Designing a minibinder against an Abi-like protein

A tryptophan sits on one helix of our target, an Abi-like protein from Herbaspirillum rubrisubalbicans, with an arginine right beside it. Nearby lie small hydrophobic residues, a lysine and a long loop. We approach this surface with a 93-residue minibinder. Every structure and outcome here is computed, with no measurement of binding behind it.

The target sequence: MSTKAQIAEIHWALSPARIATYAAAAGCQGPDDPAALDLYLWNAQVSAAFLTPLHLCEVTLRNAVDDALSAKYGQAWPWSSAFEQSLPVTSVGYSAIRQLRNRIAHHEPIFHRRLAEDCRLIGQLIAWRSPQTFHWMMQHQQVTAWLAVKP

The starting binder: GDFEIRLESSSEDLSVYEVEYDGESYEAIVYREGDYVVIVLVLDPENNDGDEPEVVGFDLMSREEIEEGELERVADIARDMLDEYVEEERRSR

Modelled complex:
Amino acid sequence: MSTKAQIAEIHWALSPARIATYAAAAGCQGPDDPAALDLYLWNAQVSAAFLTPLHLCEVTLRNAVDDALSAKYGQAWPWSSAFEQSLPVTSVGYSAIRQLRNRIAHHEPIFHRRLAEDCRLIGQLIAWRSPQTFHWMMQHQQVTAWLAVKP
Amino acid sequence: GDFEIRLESSSEDLSVYEVEYDGESYEAIVYREGDYVVIVLVLDPENNDGDEPEVVGFDLMSREEIEEGELERVADIARDMLDEYVEEERRSR
């Protein structure tokens, strides 16, 4: 199978509408140009890399909120259940991180974002509660490696 | 909408504010730990038939950021949260 035939089949499978956003951003000259698929795959890979920092951030924030609720209402198991279901509204700082998480969950483009700043903010939120959790996460995360090789 | 806020109680680690927004009562909880604070806005349990508190929203920030004007900062945060919370409830109808 030729490289052109492979590219055409991938466009068919993922849909031309989905790929068009990446083709425009990559400056593609036509449907045979691999640049759109290179950016598409990079976007998927950096999205996957963000899942670990986002997971640790969300757990850290949930525990911080649980501590605040426990300080006010005393230790009670109902807070944990209500908290898991009530996280739809956030501050300006976490709102950007929530938007990032939602785009990743929906397989949407994130390559336009200031992703290095997103990564820094995630780390800062973790570090405020737990510098050791932040350092541990930084030893294992792959976001910075993927940002370095953006097409 | 109508927004009112007043300090209900305060201690070394915890401040609680009573918040009224368009006829509904909420509490804004400011919990201070080390160099950061957690602000949690909840729907007042008494208005929710004694059920579990419903978390409307939360924020984290540096302790330094809040120190010079806690009431004003909490009021701004709570109003922003409630504006968004009410808008989301309208869309769900």
């Amino acid at each position: 199978m030729s490289t052109k035939a492979q590219i055409a089949e991938i466009h068919w499978a993922l849909s031309p509408a989905r790929i068009a956003t990446y083709a425009a951003a990559a400056g593609c000259q036509g449907p045979d140009d691999p640049a759109a698929l290179d950016l598409y795959l990079w976007n998927a890979q950096v999205s996957a890399a963000f899942l670990t920092p986002l997971h640790l951030c969300e757990v850290t924030l949930r525990n911080a909120v649980d501590d605040a609720l426990s300080a006010k209402y005393g230790q009670a198991w109902p807070w944990s259940s209500a908290f898991e279901q009530s996280l739809p509204v956030t501050s300006v700082g976490y709102s950007a991180i929530r938007q990032l998480r939602n785009r990743i969950a929906h397989h949407e483009p994130i390559f336009h974002r200031r992703l290095a700043e997103d990564c820094r903010l995630i780390g800062q939120l973790i570090a405020w509660r737990s510098p050791q959790t932040f350092h541990w996460m930084m030893q294992h995360q792959q976001v910075t490696a993927w940002l370095a090789v953006k097409p | 909408g109508d927004f009112e806020i007043r300090l209900e109680s305060s201690s070394e680690d915890l401040s609680v504010y009573e918040v009224e927004y368009d006829g509904e009562s909420y509490e804004a909880i400011v919990y201070r730990e080390g160099d950061y604070v957690v602000i949690v806005l909840v729907l007042d349990p008494e208005n929710n038939d004694g059920d579990e508190p419903e978390v409307v929203g939360f924020d984290l920030m540096s302790r330094e950021e809040i120190e010079e004007g806690e009431l004003e900062r909490v009021a701004d945060i709570a109003r922003d949260m409630l504006d968004e919370y009410v808008e989301e409830e309208r869309r769900s109808r």

That tryptophan is the target's W128, and the binder meets it with Y36 and L60. Binder strands 2 and 3 cross the target's K72 and Y73, strand 4 covers its A64, V65 and A68, and strand 5 runs beside its loop around S91. Each trial makes several changes to the current lead, initially this starting design, and is judged against it.

Trial 1. We change V to M at position 40, V to L at 55 and F to S at 58, and the design ranks lower. On strand 5, the binder's F58 lies against the target's L61, V65, L87 and Y94, with a backbone hydrogen bond to S91. Serine keeps only V65. The binder's M40 trades target V65 for A68, and its L55 reaches target P88. Removing a large ring from a hydrophobic patch is the likeliest cost.

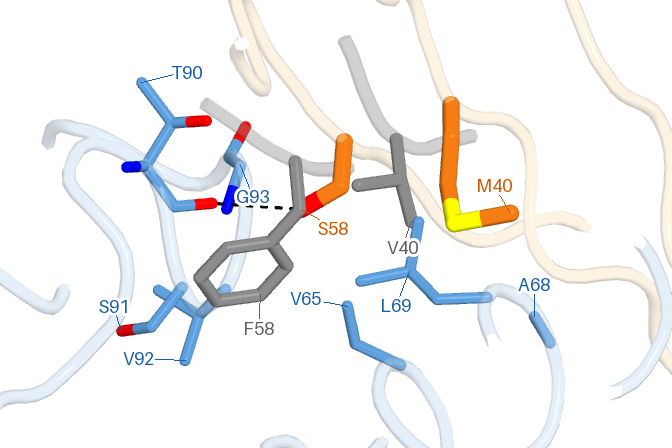
F to S at 58 and V to M at 40 near target V65, A68, L69 and S91, with old side chains gray, new ones orange and target residues blue. Throughout, dashed lines are the polar contacts of just the one model drawn; only those that persist from model to model count as bonds in the text.

Trial 2. V to S at position 38, S to R at 62 and E to D at 84 are together predicted to impair binding. The binder's V38, on strand 4, covers the target's A64, V65 and A68, a nonpolar surface that serine only grazes. Binder R62 gains contact with target W128, but D84 loosens from target V89 and the backbone bond to S91 goes. A hydroxyl may be a poor match for those methyl groups.

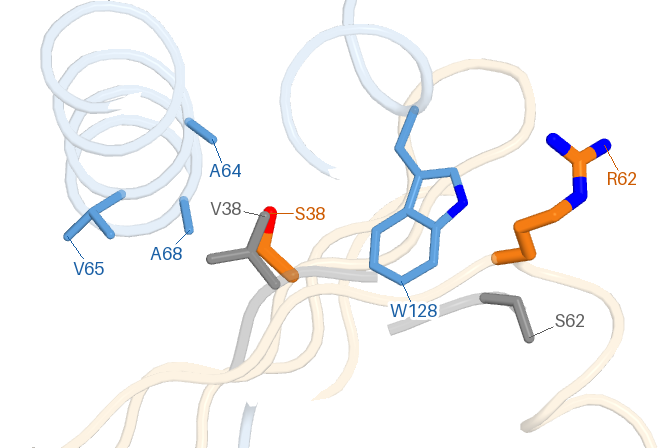
V to S at 38 and S to R at 62, with target A64, V65, A68 and W128.

Trial 3. With V to Q at position 16, E to I at 27 and I to D at 29, the design ranks far lower. No reliable bound arrangement emerges, so we can read only the old contacts. All three binder residues meet the target's K72: V16 and I29 through nonpolar contact, E27 through a salt bridge. E27 also hydrogen-bonds to target Y73. Disturbing both kinds of support at once plausibly unseats the binder.

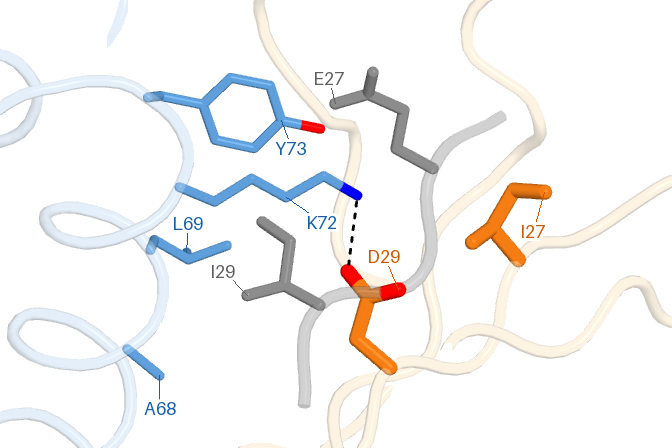
I to D at 29 and E to I at 27, with target A68, L69, K72 and Y73.

Trial 4. Next come V to I at position 55, V to I at 56 and G to E at 57, which are expected to hurt substantially. Binder I55 gains the target's L69 and F83, but E57 only brushes its S91 and V92, and I56 finds no stable partner. The binder shifts, and its F58 loses the backbone bond to S91. Perhaps this part of strand 5 has little room for a side chain in place of glycine.

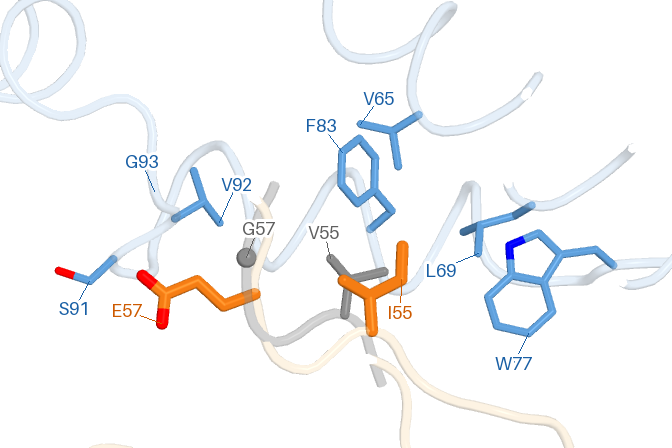
V to I at 55 and G to E at 57, with target L69, F83, S91 and V92.

Trial 5. V to M at position 56, M to Y at 61 and E to R at 84 leave the ranking about level, so the current lead stays. Binder positions 56 and 61 hardly engage the target before or after, and R84, on the helix, gives up contact with target V89. The backbone bond to S91 disappears here too, so its loss need not be costly.

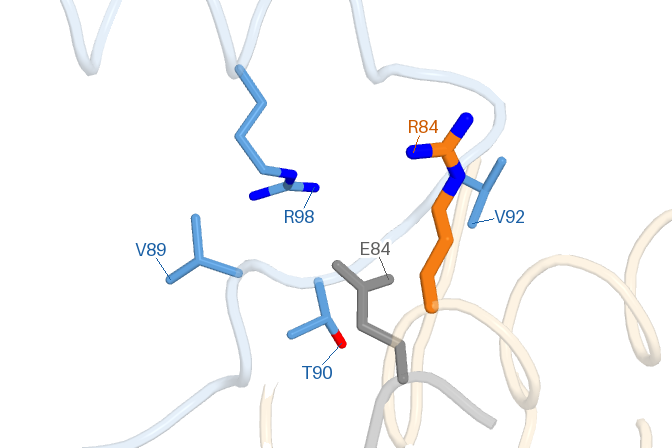
E to R at 84, with target V89, T90, V92 and R98.

Trial 6. We try Y to R at position 31, G to L at 57, M to I at 81 and Y to L at 85. The design ranks lower. On strand 3, binder R31 keeps the target's D67 and A68, loses A71 and approaches the like-charged R129. Binder L57 meets target V89, L85 moves from V89 to L87, and I81 stays clear. Repulsion or the replaced glycine could be responsible; we cannot separate them.

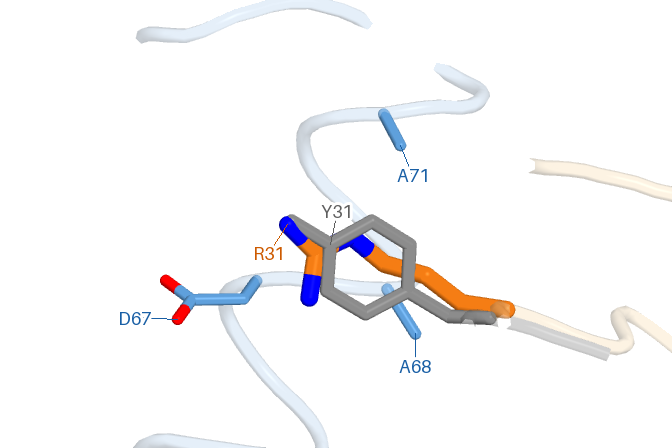
Y to R at 31, with target D67, A68 and A71.

Trial 7. The ranking hardly moves with V to I at position 16, V to I at 55 and V to L at 56, and none is kept. Binder I16 still rests on the target's K72, I55 again reaches its L69 and F83, and L56 stays peripheral. Binder D44 takes up a hydrogen bond to target Y73 as E27 loses one. Since I55 is tolerated here, it seems an unlikely sole cause of the drop in trial 4.

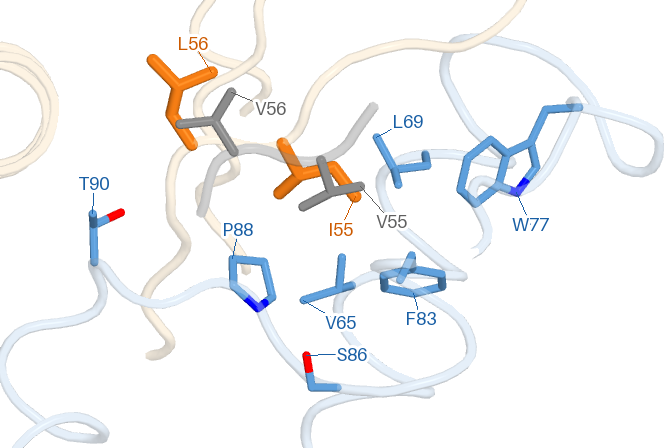
V to I at 55 and V to L at 56, with target L69, F83, P88 and T90.

Trial 8. L to M at position 14, Y to M at 31 and F to K at 58 are expected to hurt. Binder M14 preserves the contacts with target A71 and K72, while M31 loses A71. Binder K58 reaches the target's L61 and V65 but gives up L87, Y94 and the bond to S91. A flexible, charged chain probably replaces the ring poorly, even though binder E84 gains a salt bridge to target R98.

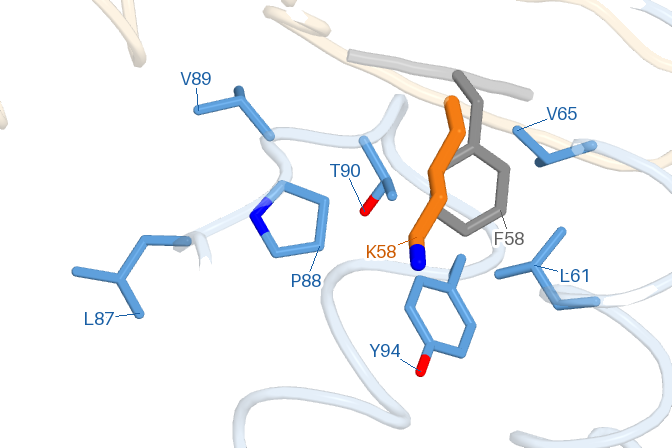
F to K at 58, with target L61, V65, L87 and Y94.

Trial 9. Now we change Y to H at position 31, V to A at 40 and Y to K at 85. Predicted binding is essentially unchanged, and the current lead stands. Binder H31 lets go of target D67, A40 retreats from V65 and L69, and K85 leaves V89. Meanwhile the binder's I29 picks up target A68 and L69, suggesting that a neighbour can cover for a smaller side chain.

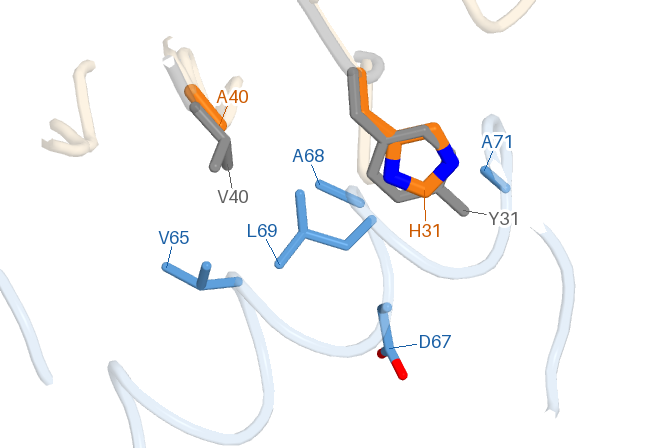
Y to H at 31 and V to A at 40, with target V65, D67, A68, L69 and A71.

Trial 10. V to Q at position 16, Y to M at 31, F to Q at 58 and D to N at 59 are predicted to impair binding severely. Binder Q16 adds a hydrogen bond to the target's K72, and M31 loses A71. On strand 5, however, Q58 loses target L87 and Y94, both 58 and 59 lose their hydrogen bonds to S91, and the binder moves. Again, the missing ring is a leading suspect.

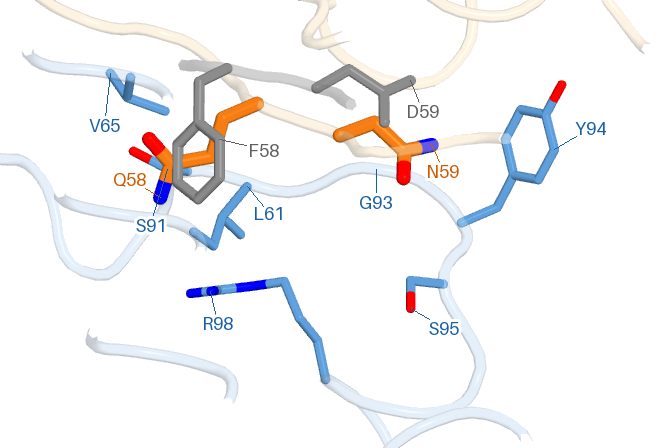
F to Q at 58 and D to N at 59, with target L61, V65, S91 and Y94.

Trial 11. Y to R at position 31, Y to F at 36, V to L at 56 and D to L at 59 rank about even with the current lead, which we retain. Binder F36 still lies against the target's W128 and R129, without tyrosine's hydrogen bond. Binder L59 likewise touches target S91 without bonding, and L56 remains marginal. Binder R31 again nears target R129, so that repulsion alone probably does not explain trial 6.

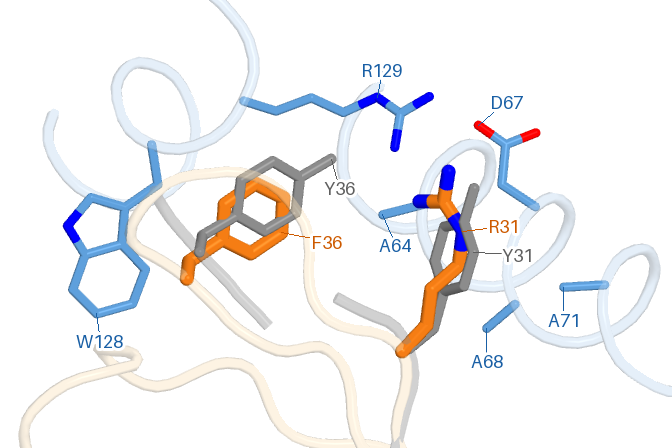
Y to R at 31 and Y to F at 36, with target D67, A68, W128 and R129.

Trial 12. We change F to M at position 3, S to P at 62 and E to A at 84, and the design ranks higher, becoming the current lead. Binder P62 rests on the target's W128, which serine only skimmed; proline's ring suits a flat aromatic face. Binder A84 gives up target V89, and position 3 stays out of contact. The proline is an appealing explanation, but R62 also reached W128 in a lower-ranked design, and no change is isolated.

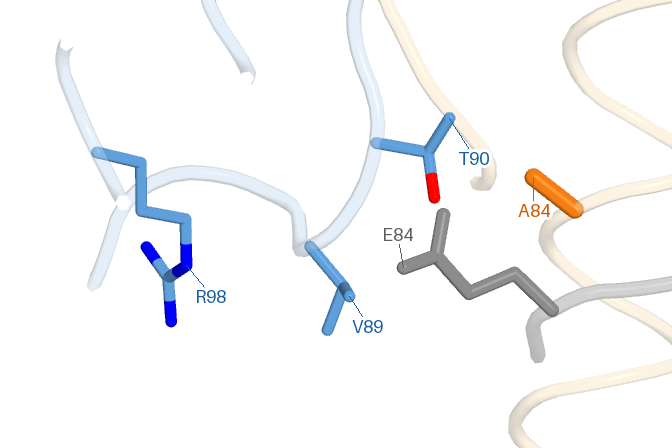
E to A at 84, with target V89, T90 and R98.

Trial 13. Y to R at position 31, E to S at 33, P to I at 53 and D to K at 59 are predicted to improve binding, and all are carried forward. Binder R31 now forms a salt bridge with the target's D67. Binder S33 removes an acid near D67, at the price of a salt bridge that E33 makes to target R129 in the trial 12 design. In a binder loop, I53 meets target Y73, W77 and P78 and forms backbone hydrogen bonds with P78 and S80; unlike proline, it has an amide hydrogen to donate. Binder K59 trades a bond to target G93 for contact with V92. Better charge matching and loop pairing may both contribute.

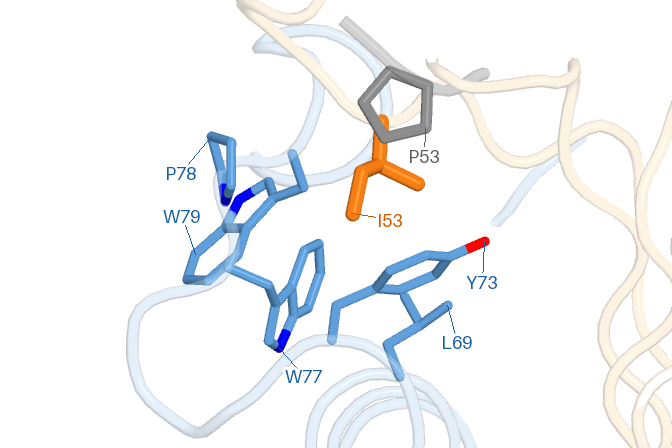
P to I at 53, with target Y73, W77, P78 and W79.

Trial 14. E to V at position 8, G to N at 69 and R to Q at 93 make no appreciable difference to the ranking and are not adopted. These binder positions, on strand 1 and in loops, have no lasting contact with the target before or after, which fits the outcome.

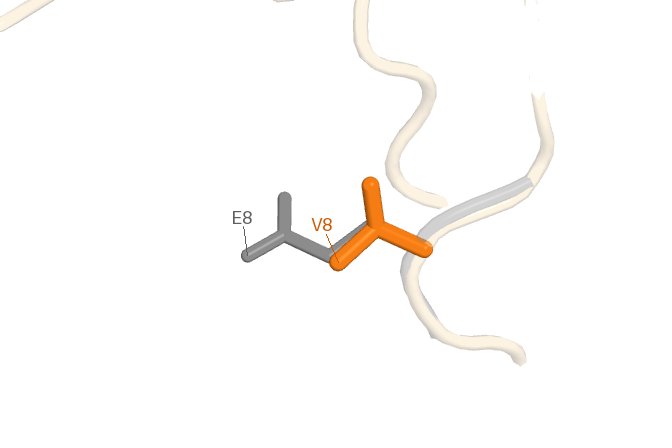
E to V at 8, with no target residue near enough to draw.

Trial 15. With L to Q at position 14, E to R at 27, F to W at 58 and L to I at 60, the design ranks much lower. The complex cannot be modelled reliably. In the current lead, binder L14 touches target A71 and K72, E27 bonds to Y73, and F58 and L60 share L61. Tryptophan may overfill the space, and arginine may repel the target's K72, but these are guesses.

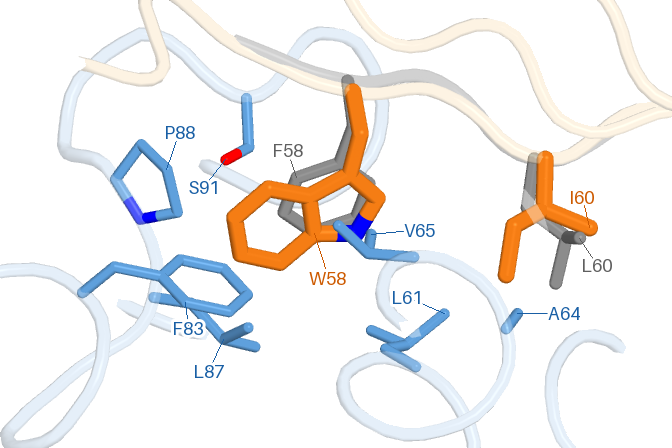
F to W at 58 and L to I at 60, laid onto the current lead's pose, with target L61, V65, F83 and L87.

Trial 16. E to D at position 27, Y to F at 36 and M to L at 81 are expected to hurt. Binder D27 keeps the bond to target Y73, and L81 extends from V92 to T90 and S91. Binder F36 loses its hydrogen bond to target R129, and binder V56 its backbone bond to T90. Because F36 was tolerated in trial 11, the missing hydroxyl is at best a partial explanation.

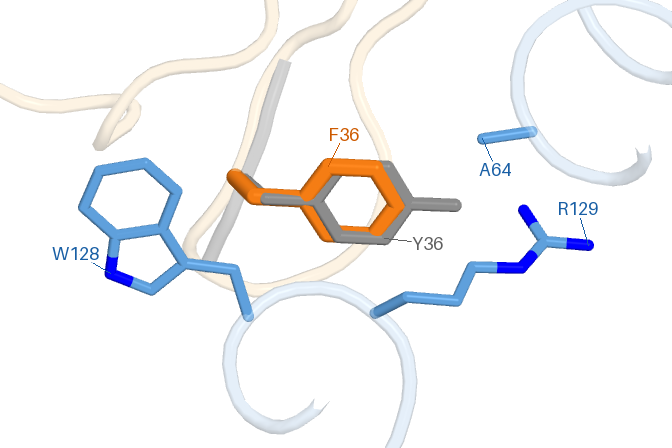
Y to F at 36, with target A64, W128 and R129.

Trial 17. We change D to E at position 51, G to Q at 57 and K to E at 59, and the design ranks lower. Binder Q57 and E59 add hydrogen bonds along the target loop from T90 to G93, while E51 drifts from target P78. Binder V56 loses its bond to T90, and F58 its contact with S91. The contacts do not clearly explain the result, though new polar bonds must repay the cost of shedding water.

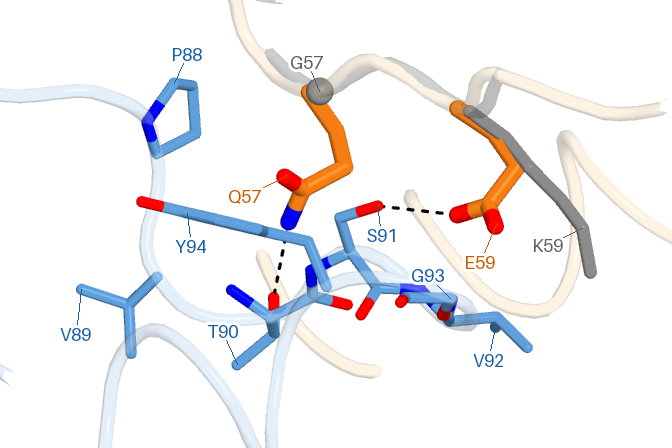
G to Q at 57 and K to E at 59, with target T90, S91, V92 and G93.

Trial 18. Y to K at position 36, K to Y at 59 and L to F at 60 are predicted to impair binding. Binder K36 keeps the target's W128 but loses R129, whose charge it shares, and Y59 leaves target V92. Binder F60 trades target L125 for A64, while F58 loses L61. The larger ring may be crowding its neighbour.

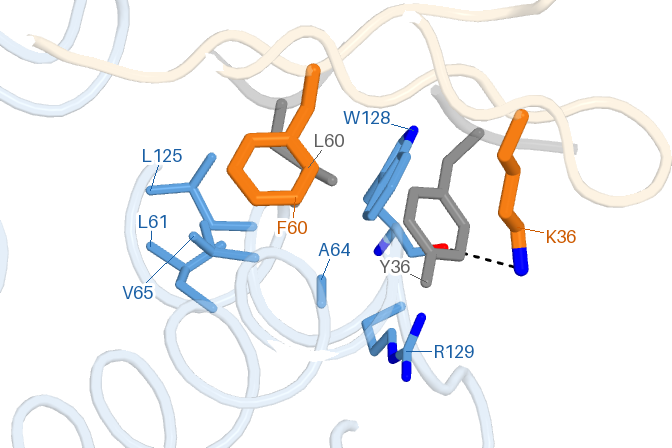
L to F at 60 and Y to K at 36, with target L61, A64, L125, W128 and R129.

The best design overall comes from trial 13 and includes the changes of trial 12. It ranks above the start, and its interface is predicted with confidence.

Its sequence: GDMEIRLESSSEDLSVYEVEYDGESYEAIVRRSGDYVVIVLVLDPENNDGDEIEVVGFKLMPREEIEEGELERVADIARDMLDAYVEEERRSR

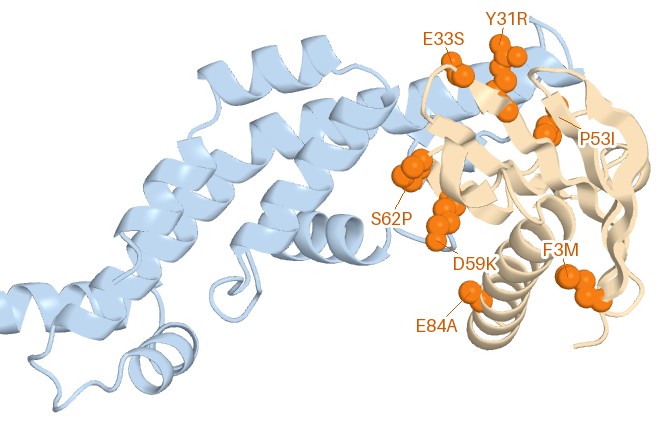
The whole final complex, with the target pale blue, the binder pale orange and side chains that differ from the start as orange spheres.

So what does this target want? Remembering that changes always came in groups, the predictions favor a hydrophobic centre, with binder F58 against the target's L61, V65 and L87, and binder L60 against its L61, L125 and W128. Around W128 they favor the rings of binder Y36 and P62. At the target's K72 and Y73, they favor nonpolar side chains at binder positions 14, 16 and 29, with glutamate at 27. Binder R31 opposite target D67 goes well with a neutral residue at 33, while I53 offers the target loop both a hydrophobic side chain and a backbone able to pair.

The predictions argue against replacing the binder's F58 or G57, since every design that did so ranks lower. They also caution against polar residues at 29 or 38, lysine at 36 near the target's R129, and assuming that extra hydrogen bonds will help.